Client: One leucine, on a helix of odorant binding protein 5 from Chrysopinae, touches three side chains of this nanobody at once.
The target sequence is MKNFITLCVIAAAFCIVQNQAKITAEQQKTFKQRSEECKTETKVDPQLIENVKKGEAVSSDDFKAYAICLTKRLQLLNDAGDVNMEKALSLLPAGEDKAAAQKSLEKCQNIKVDELNNTKFLRSLCIYKEFKGIL
The starting nanobody is QVKLQESGGGLVQPGESLTLSCAVSVRIYTFSALGWYRQAPGKQREMVASISRGGSTNYLDSVKGRFTVSRDNTKNTVKLQMNSLKPEDTAIYYCNAFYLFDGFRILYWGQGTQVTVSS

Computed backbone of the complex, before any changes:
């Protein structure tokens, strides 16, 4: 059983690789601003966002619009559902392994389901997972 | 968009049977669990029956032996056979799909179908 390896990856995979990279105050301000814009635009319950951070279940109807709004306003996902690889890599802190991040974000681009908005939703969750703890 | 559409609700007499059906717009084999919840007036929504991808079922104690949940992966449907209906079974019944996606726990809901058992 590979539980220790999986646990280390899971604990780090929600947020960051093991390095000490930190977001700048400017990046943190930008994330907070786009999040507030999307909370206003979609009227998502702020408690629901905190519940998702804790790993609790979320209704797709209550969270999808916010998740898509956030990745769009961060210019990480366009209206066709394509991941903006150049922008995503530019948002990483200095010292992050950009090659590993690119590989992970390519997995997000490979997600495709039968309907565009659901594809955008799942891609947004995938992107958020790669940036959790940085953004 | 993932859509869950319930059908088969209605008004029945005590002791009668109904079959609820839920048509799902995507392949259901990808969901970790599928099932049925209900909400009676003034009460919180409660799980009635669930069926896992592997076919394991779970039921609310008050419906065990009367209700049967099933799934058909080729037709992308989930069904709830409700026998020996009682007035306390009166509620809106919701189809539900649980999707474990990359560590996220995502719930999809149908619009609901009314079941009324007269007294």
């Amino acid at each position: 059983m590979k539980n220790f390896i999986t646990l280390c990856v899971i604990a780090a995979a929600f947020c960051i690789v093991q390095n000490q990279a930190k977001i700048t105050a400017e990046q943190q301000k930008t994330f907070k601003q786009r999040s507030e814009e999307c909370k206003t635009e979609t009227k998502v319950d702020p408690q629901l966002i905190e519940n998702v951070k804790k790993g609790e279940a979320v209704s797709s109807d209550d969270f999808k619009a916010y998740a898509i709004c956030l990745t769009k306003r961060l210019q990480l996902l366009n209206d066709a559902g394509d991941v903006n690889m150049e922008k995503a890599l530019s948002l990483l802190p200095a010292g992050e392994d950009k090659a590993a991040a690119q590989k992970s974000l390519e997995k997000c681009q490979n997600i495709k389901v039968d309907e565009l908005n659901n594809t955008k939703f799942l891609r947004s969750l995938c992107i958020y997972k790669e940036f959790k703890g940085i953004l | 968009q993932v859509k869950l559409q319930e059908s088969g609700g209605g008004l029945v007499q005590p002791g009668e049977s109904l079959t609820l059906s839920c048509a799902v717009s995507v392949r259901i084999y990808t969901f970790s669990a599928l099932g049925w919840y209900r909400q009676a007036p003034g009460k919180q929504r409660e799980m009635v029956a669930s069926i896992s991808r592997g076919g394991s079922t779970n039921y609310l104690d008050s419906v065990k032996g009367r209700f049967t949940v099933s799934r058909d992966n080729t037709k992308n449907t989930v069904k709830l056979q409700m026998n020996s209906l009682k007035p306390e079974d009166t509620a809106i019944y919701y189809c539900n799909a649980f999707y474990l996606f990359d560590g996220f726990r995502i719930l999809y809901w149908g619009q609901g179908t009314q079941v009324t058992v007269s007294s």
How is the interface built around it?

Consultant: That is the target's L125, met by the binder's F101, F104 and I106, all in CDR3. Numbering is sequential along each chain, with no antibody scheme. Every structure and binding effect here is a computed estimate that experiments would have to confirm.

Client: The first step makes three CDR3 swaps: R105K, I106S and Y108N. What do they disturb?

Consultant: R105 lies against target A57 and shares a backbone hydrogen bond with V58. I106 rests on S60, F121 and L125, while Y108 touches S60 and hydrogen-bonds to N118. Predicted binding is sharply reduced, and no reliable pose emerges. Replacing two large side chains with small polar ones may leave the helix face uncovered, though the swaps cannot be judged separately.

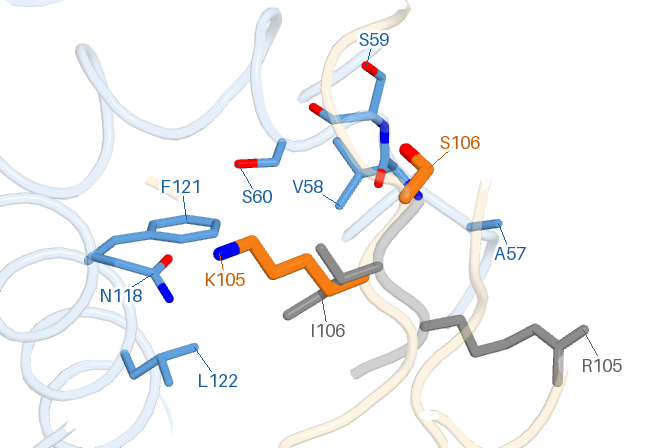
I106S and R105K are overlaid on the earlier pose near A57, F121 and L122, with old side chains gray, new ones orange and target residues blue. Each close-up shows one of several predicted models, with close polar atoms joined by dashes; the text counts only contacts that most of the models share.

Client: Back on the starting design, what about F101M, I106P and Y108H?

Consultant: Besides the same two residues on S60, this replaces F101, which contacts target I111, L122 and L125. The set is expected to hurt badly, leaving the placement uncertain. Proline restricts the backbone and could distort the stretch that pairs with the target, but it is only one suspect.

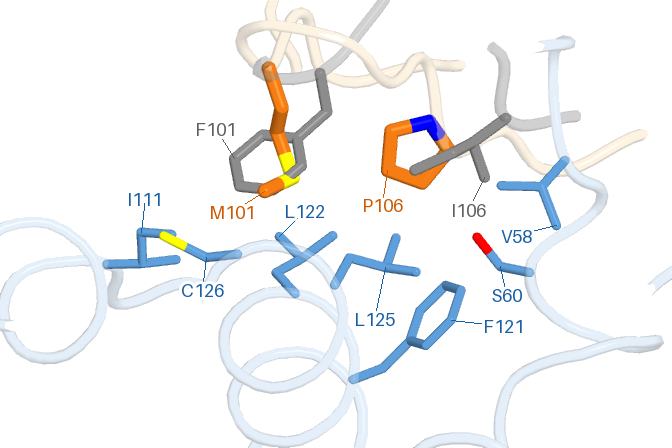
I106P and F101M are shown near target I111, F121, L122 and L125.

Client: And F101I alone?

Consultant: It changes only the ring on those three hydrophobic residues. The result is a far poorer predicted binder, with no dependable pose. Isoleucine is also hydrophobic, but shorter and branched near the backbone, so it may not fill the same space in this loop.

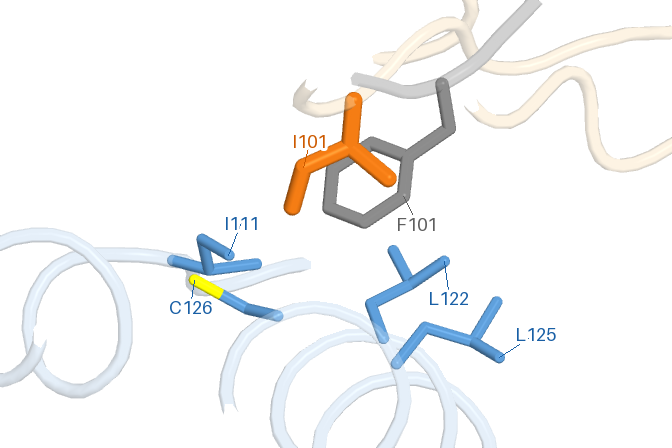
F101I is shown beside target I111, L122, L125 and C126.

Client: What if the swaps are all aromatic: F101Y, L107F and Y108W?

Consultant: The position new to us is L107, which touches target A57 and makes backbone hydrogen bonds with V58 and S60. F101 and Y108 lie against the helices. Together these swaps are predicted to be strongly deleterious, and the binder finds no clear position. Extra bulk may crowd the site, though I cannot say where.

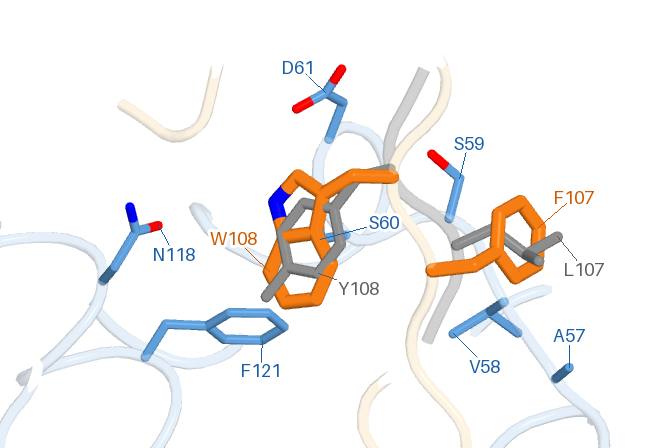
L107F and Y108W are shown near target A57, V58, S60 and N118.

Client: Suppose F101I comes with R105N?

Consultant: That alters both the hydrophobic contact with L125 and the residue next to A57. Predicted binding falls a long way, again without a trustworthy pose. F101I alone does that in this background, so we learn little about asparagine.

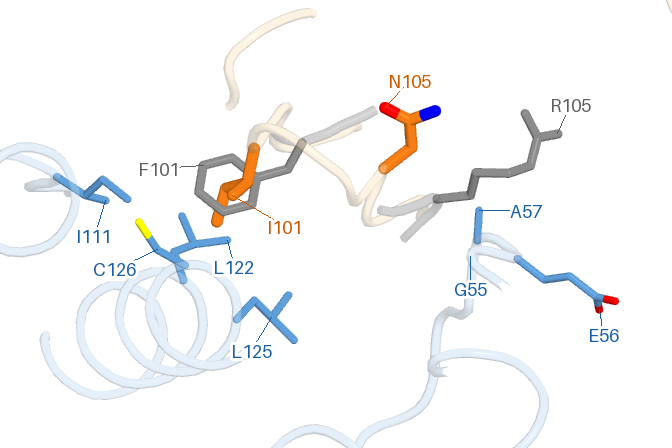
F101I and R105N are shown with target A57, I111, L122 and L125.

Client: How does R105K fare by itself?

Consultant: It keeps the positive charge on the residue that touches A57 and pairs with V58. Predicted binding is improved, and this becomes the working design. The pose shifts, with K105 now making backbone hydrogen bonds to target G55 and A57. Binder L107 gains E56 and a backbone bond to A57, and F104 reaches G55. Meanwhile Y99 loses L122, F101 loses L125 and I106 loses F121. Perhaps the slimmer lysine sits more easily along this target loop. It also suggests that the first step's trouble lies with the other two swaps.

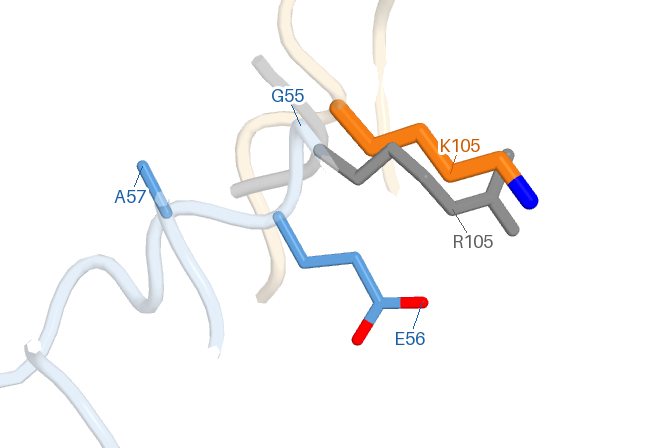
R105K is shown beside target G55, E56 and A57.

Client: With K105 in place, what does F101I do?

Consultant: The ring now contacts only I111 and L122. Even so, the swap is expected to hurt greatly, and the pose becomes unreliable. This version of the loop apparently still depends on that ring.

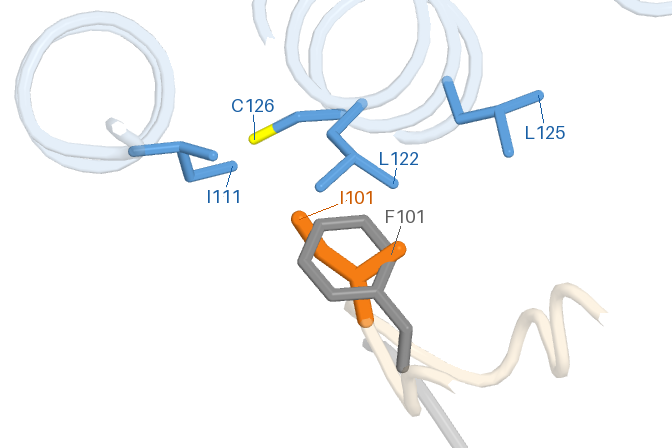
F101I is shown against target I111, L122, L125 and C126.

Client: The next step takes three neighbors: F101V, D102S and G103A.

Consultant: Alongside F101, binder D102 lies against target K129, forming a salt bridge and a backbone hydrogen bond. G103 only grazes G55. Predicted binding is heavily reduced, with no settled pose to inspect. The lost ring, the lost charge or the lost flexibility of glycine could each contribute.

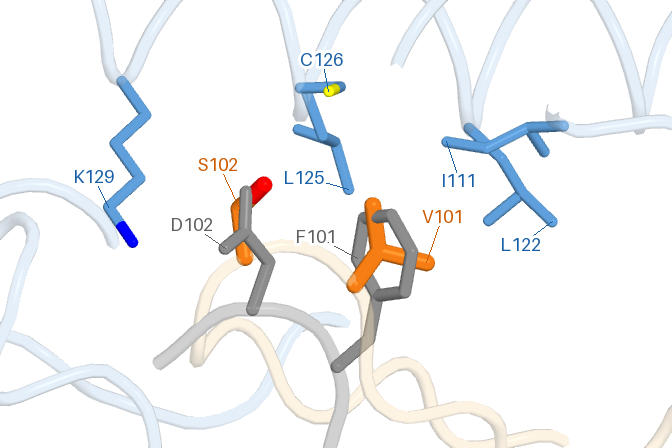
F101V and D102S are shown near target I111, L122, L125 and K129.

Client: And F101T, D102Q and G103S at the same positions?

Consultant: The contacts at stake are again I111, L122, K129 and, faintly, G55. This too is a much poorer predicted binder whose placement is unclear. An all-polar trio probably offers little to the hydrophobic patch, though no single swap is isolated.

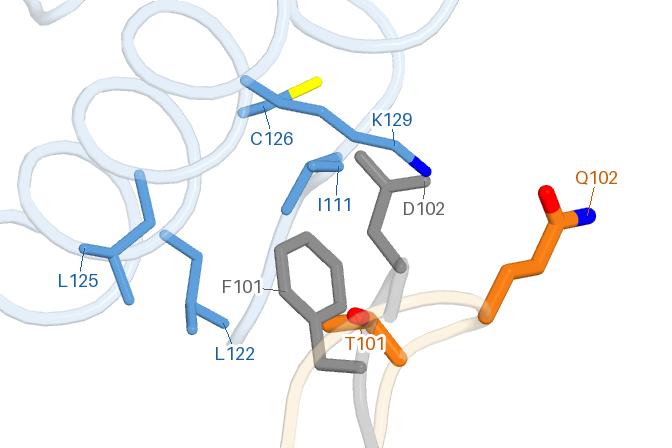
F101T and D102Q are shown near target I111, L125, C126 and K129.

Client: What about L107A alone?

Consultant: In the working design, L107 touches target E56 and V58, and its backbone bonds to A57 and S59. Trimming it is predicted to be highly deleterious, and no convincing pose remains. Alanine can make the same backbone bonds, so the leucine side chain probably helps hold that pairing in place.

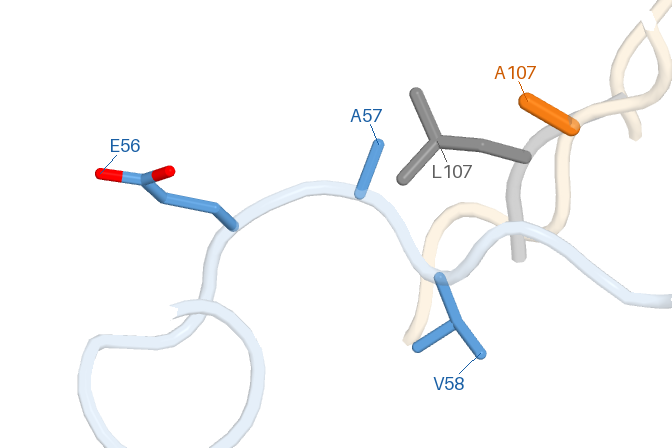
L107A is shown next to target E56, A57 and V58.

Client: Now I28S in CDR1, with L100K and D102F in CDR3?

Consultant: Neither I28 nor L100 has a stable target contact, while D102 holds the salt bridge to K129. The combination is expected to help, and all three swaps enter the working design.

The pose shifts again. F102 lies against target I111, C126 and K129, S28 touches V113, and K100 remains without a steady partner. Binder Y29 gains V113 and L122, and Y99 recovers L122. F104 leaves G55, and K105 trades its backbone bonds to G55 and A57 for the original one to V58. A ring covering nonpolar surface, including the lysine's carbon chain, may be worth more than an exposed salt bridge, but the credit belongs to the set.

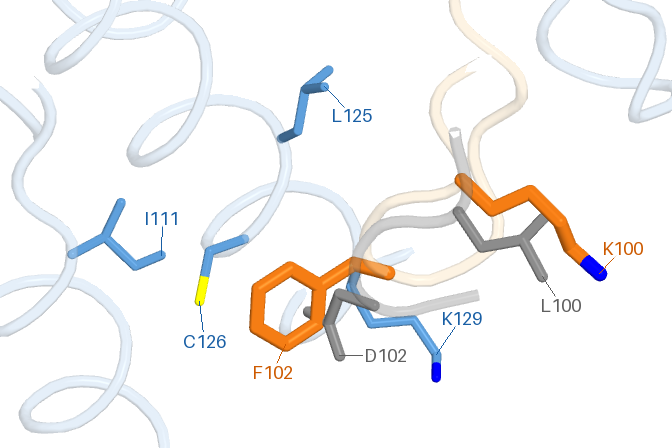
D102F and L100K are shown with target I111, L125, C126 and K129.

Client: What follows from Y29F with K105S?

Consultant: Y29 rests on V113 and L122, and K105 touches A57 while pairing with V58. Predicted binding is reduced, so the working design stands. F29 and S105 keep all of those contacts, which leaves the drop unexplained.

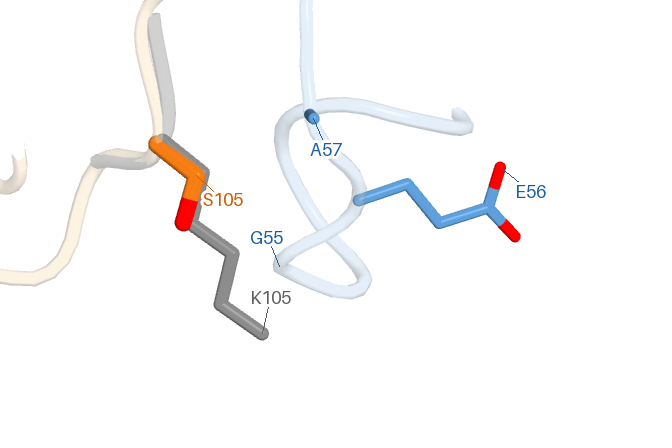
K105S is shown beside target G55, E56 and A57.

Client: And F31I, also in CDR1?

Consultant: F31 makes no lasting contact with the target. The swap gives a poorer predicted binder. I31 makes none either, but binder Y99 loses L122, so the ring may support the binding loops indirectly.

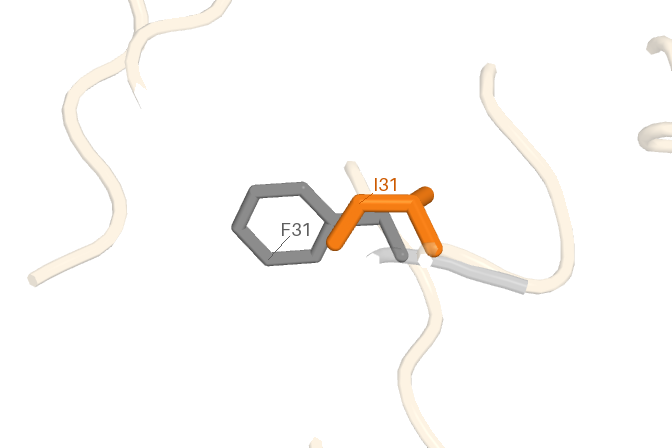
F31I is shown with no target residue close enough to draw.

Client: What if S28I restores that isoleucine, together with L107A?

Consultant: S28 touches V113, and L107 now lies on A57 and V58, with backbone bonds to V58 and S60. The pair is expected to hurt severely. I28 has no steady contact, Y29 loses V113 and L122, and Y99 loses L122. A107 touches E56 and bonds to A57 and S59, one residue along the target. The result fits the earlier L107A step, although undoing S28 may add to it.

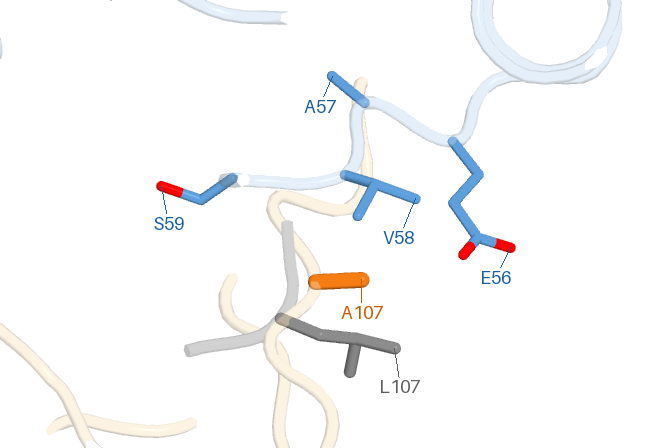
L107A is shown with target E56, A57, V58 and S59.

Client: How about Y99L with F101I?

Consultant: Y99 rests on L122, and F101 currently contacts I111, L122 and L125. This pair is predicted to be beneficial and joins the working design. L99 only brushes L122, and I101 only brushes L125. The gains lie elsewhere: binder F102 reaches L125, F104 reaches F63, and V26 touches D114.

Every earlier F101I variant has aspartate at 102. With a ring there, position 101 may be free to shrink and let its neighbors settle closer, though Y99L could also be responsible.

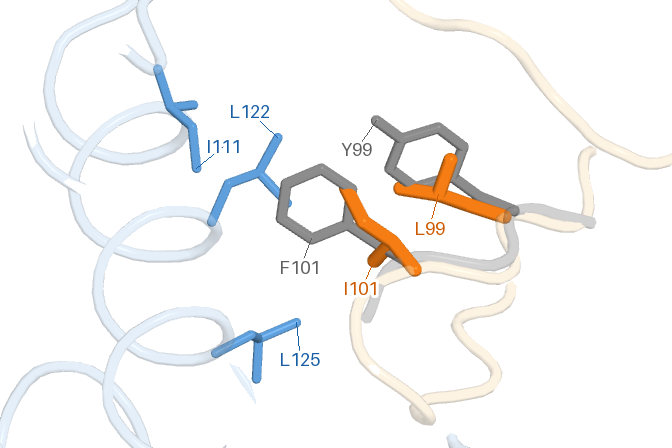
F101I and Y99L are shown near target I111, L122 and L125.

Client: Which design comes out best overall?

Consultant: That one, carrying I28S, Y99L, L100K, F101I, D102F and R105K. It is a far better predicted binder than the start, with a confidently modelled interface.
Its sequence is QVKLQESGGGLVQPGESLTLSCAVSVRSYTFSALGWYRQAPGKQREMVASISRGGSTNYLDSVKGRFTVSRDNTKNTVKLQMNSLKPEDTAIYYCNAFLKIFGFKILYWGQGTQVTVSS

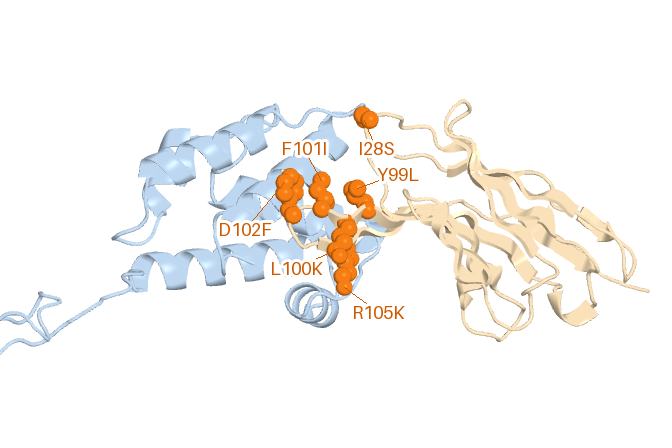
The final complex shows the target in pale blue and the binder in pale orange, with side chains changed from the start as orange spheres.

Client: So what does this target want from a binder?

Consultant: The predictions favor hydrophobic side chains around target L125. Binder F102 covers I111, L125, C126 and K129, F104 meets V52, F63, L125, Y128 and L135, and I106 contacts S60, F121 and L125. They also favor backbone pairing with the target loop at V58 and S60, with lysine at binder 105, leucine at 107 and Y108 resting on S60. At the edge, Y29 covers V113 and L122, with F31 as possible indirect support.

They disfavor alanine at 107, and removing the ring at 101 when 102 offers none. Changing 106 and 108 deserves caution, although those positions are only ever swapped in groups. The salt bridge to K129 appears dispensable when an aromatic ring takes its place.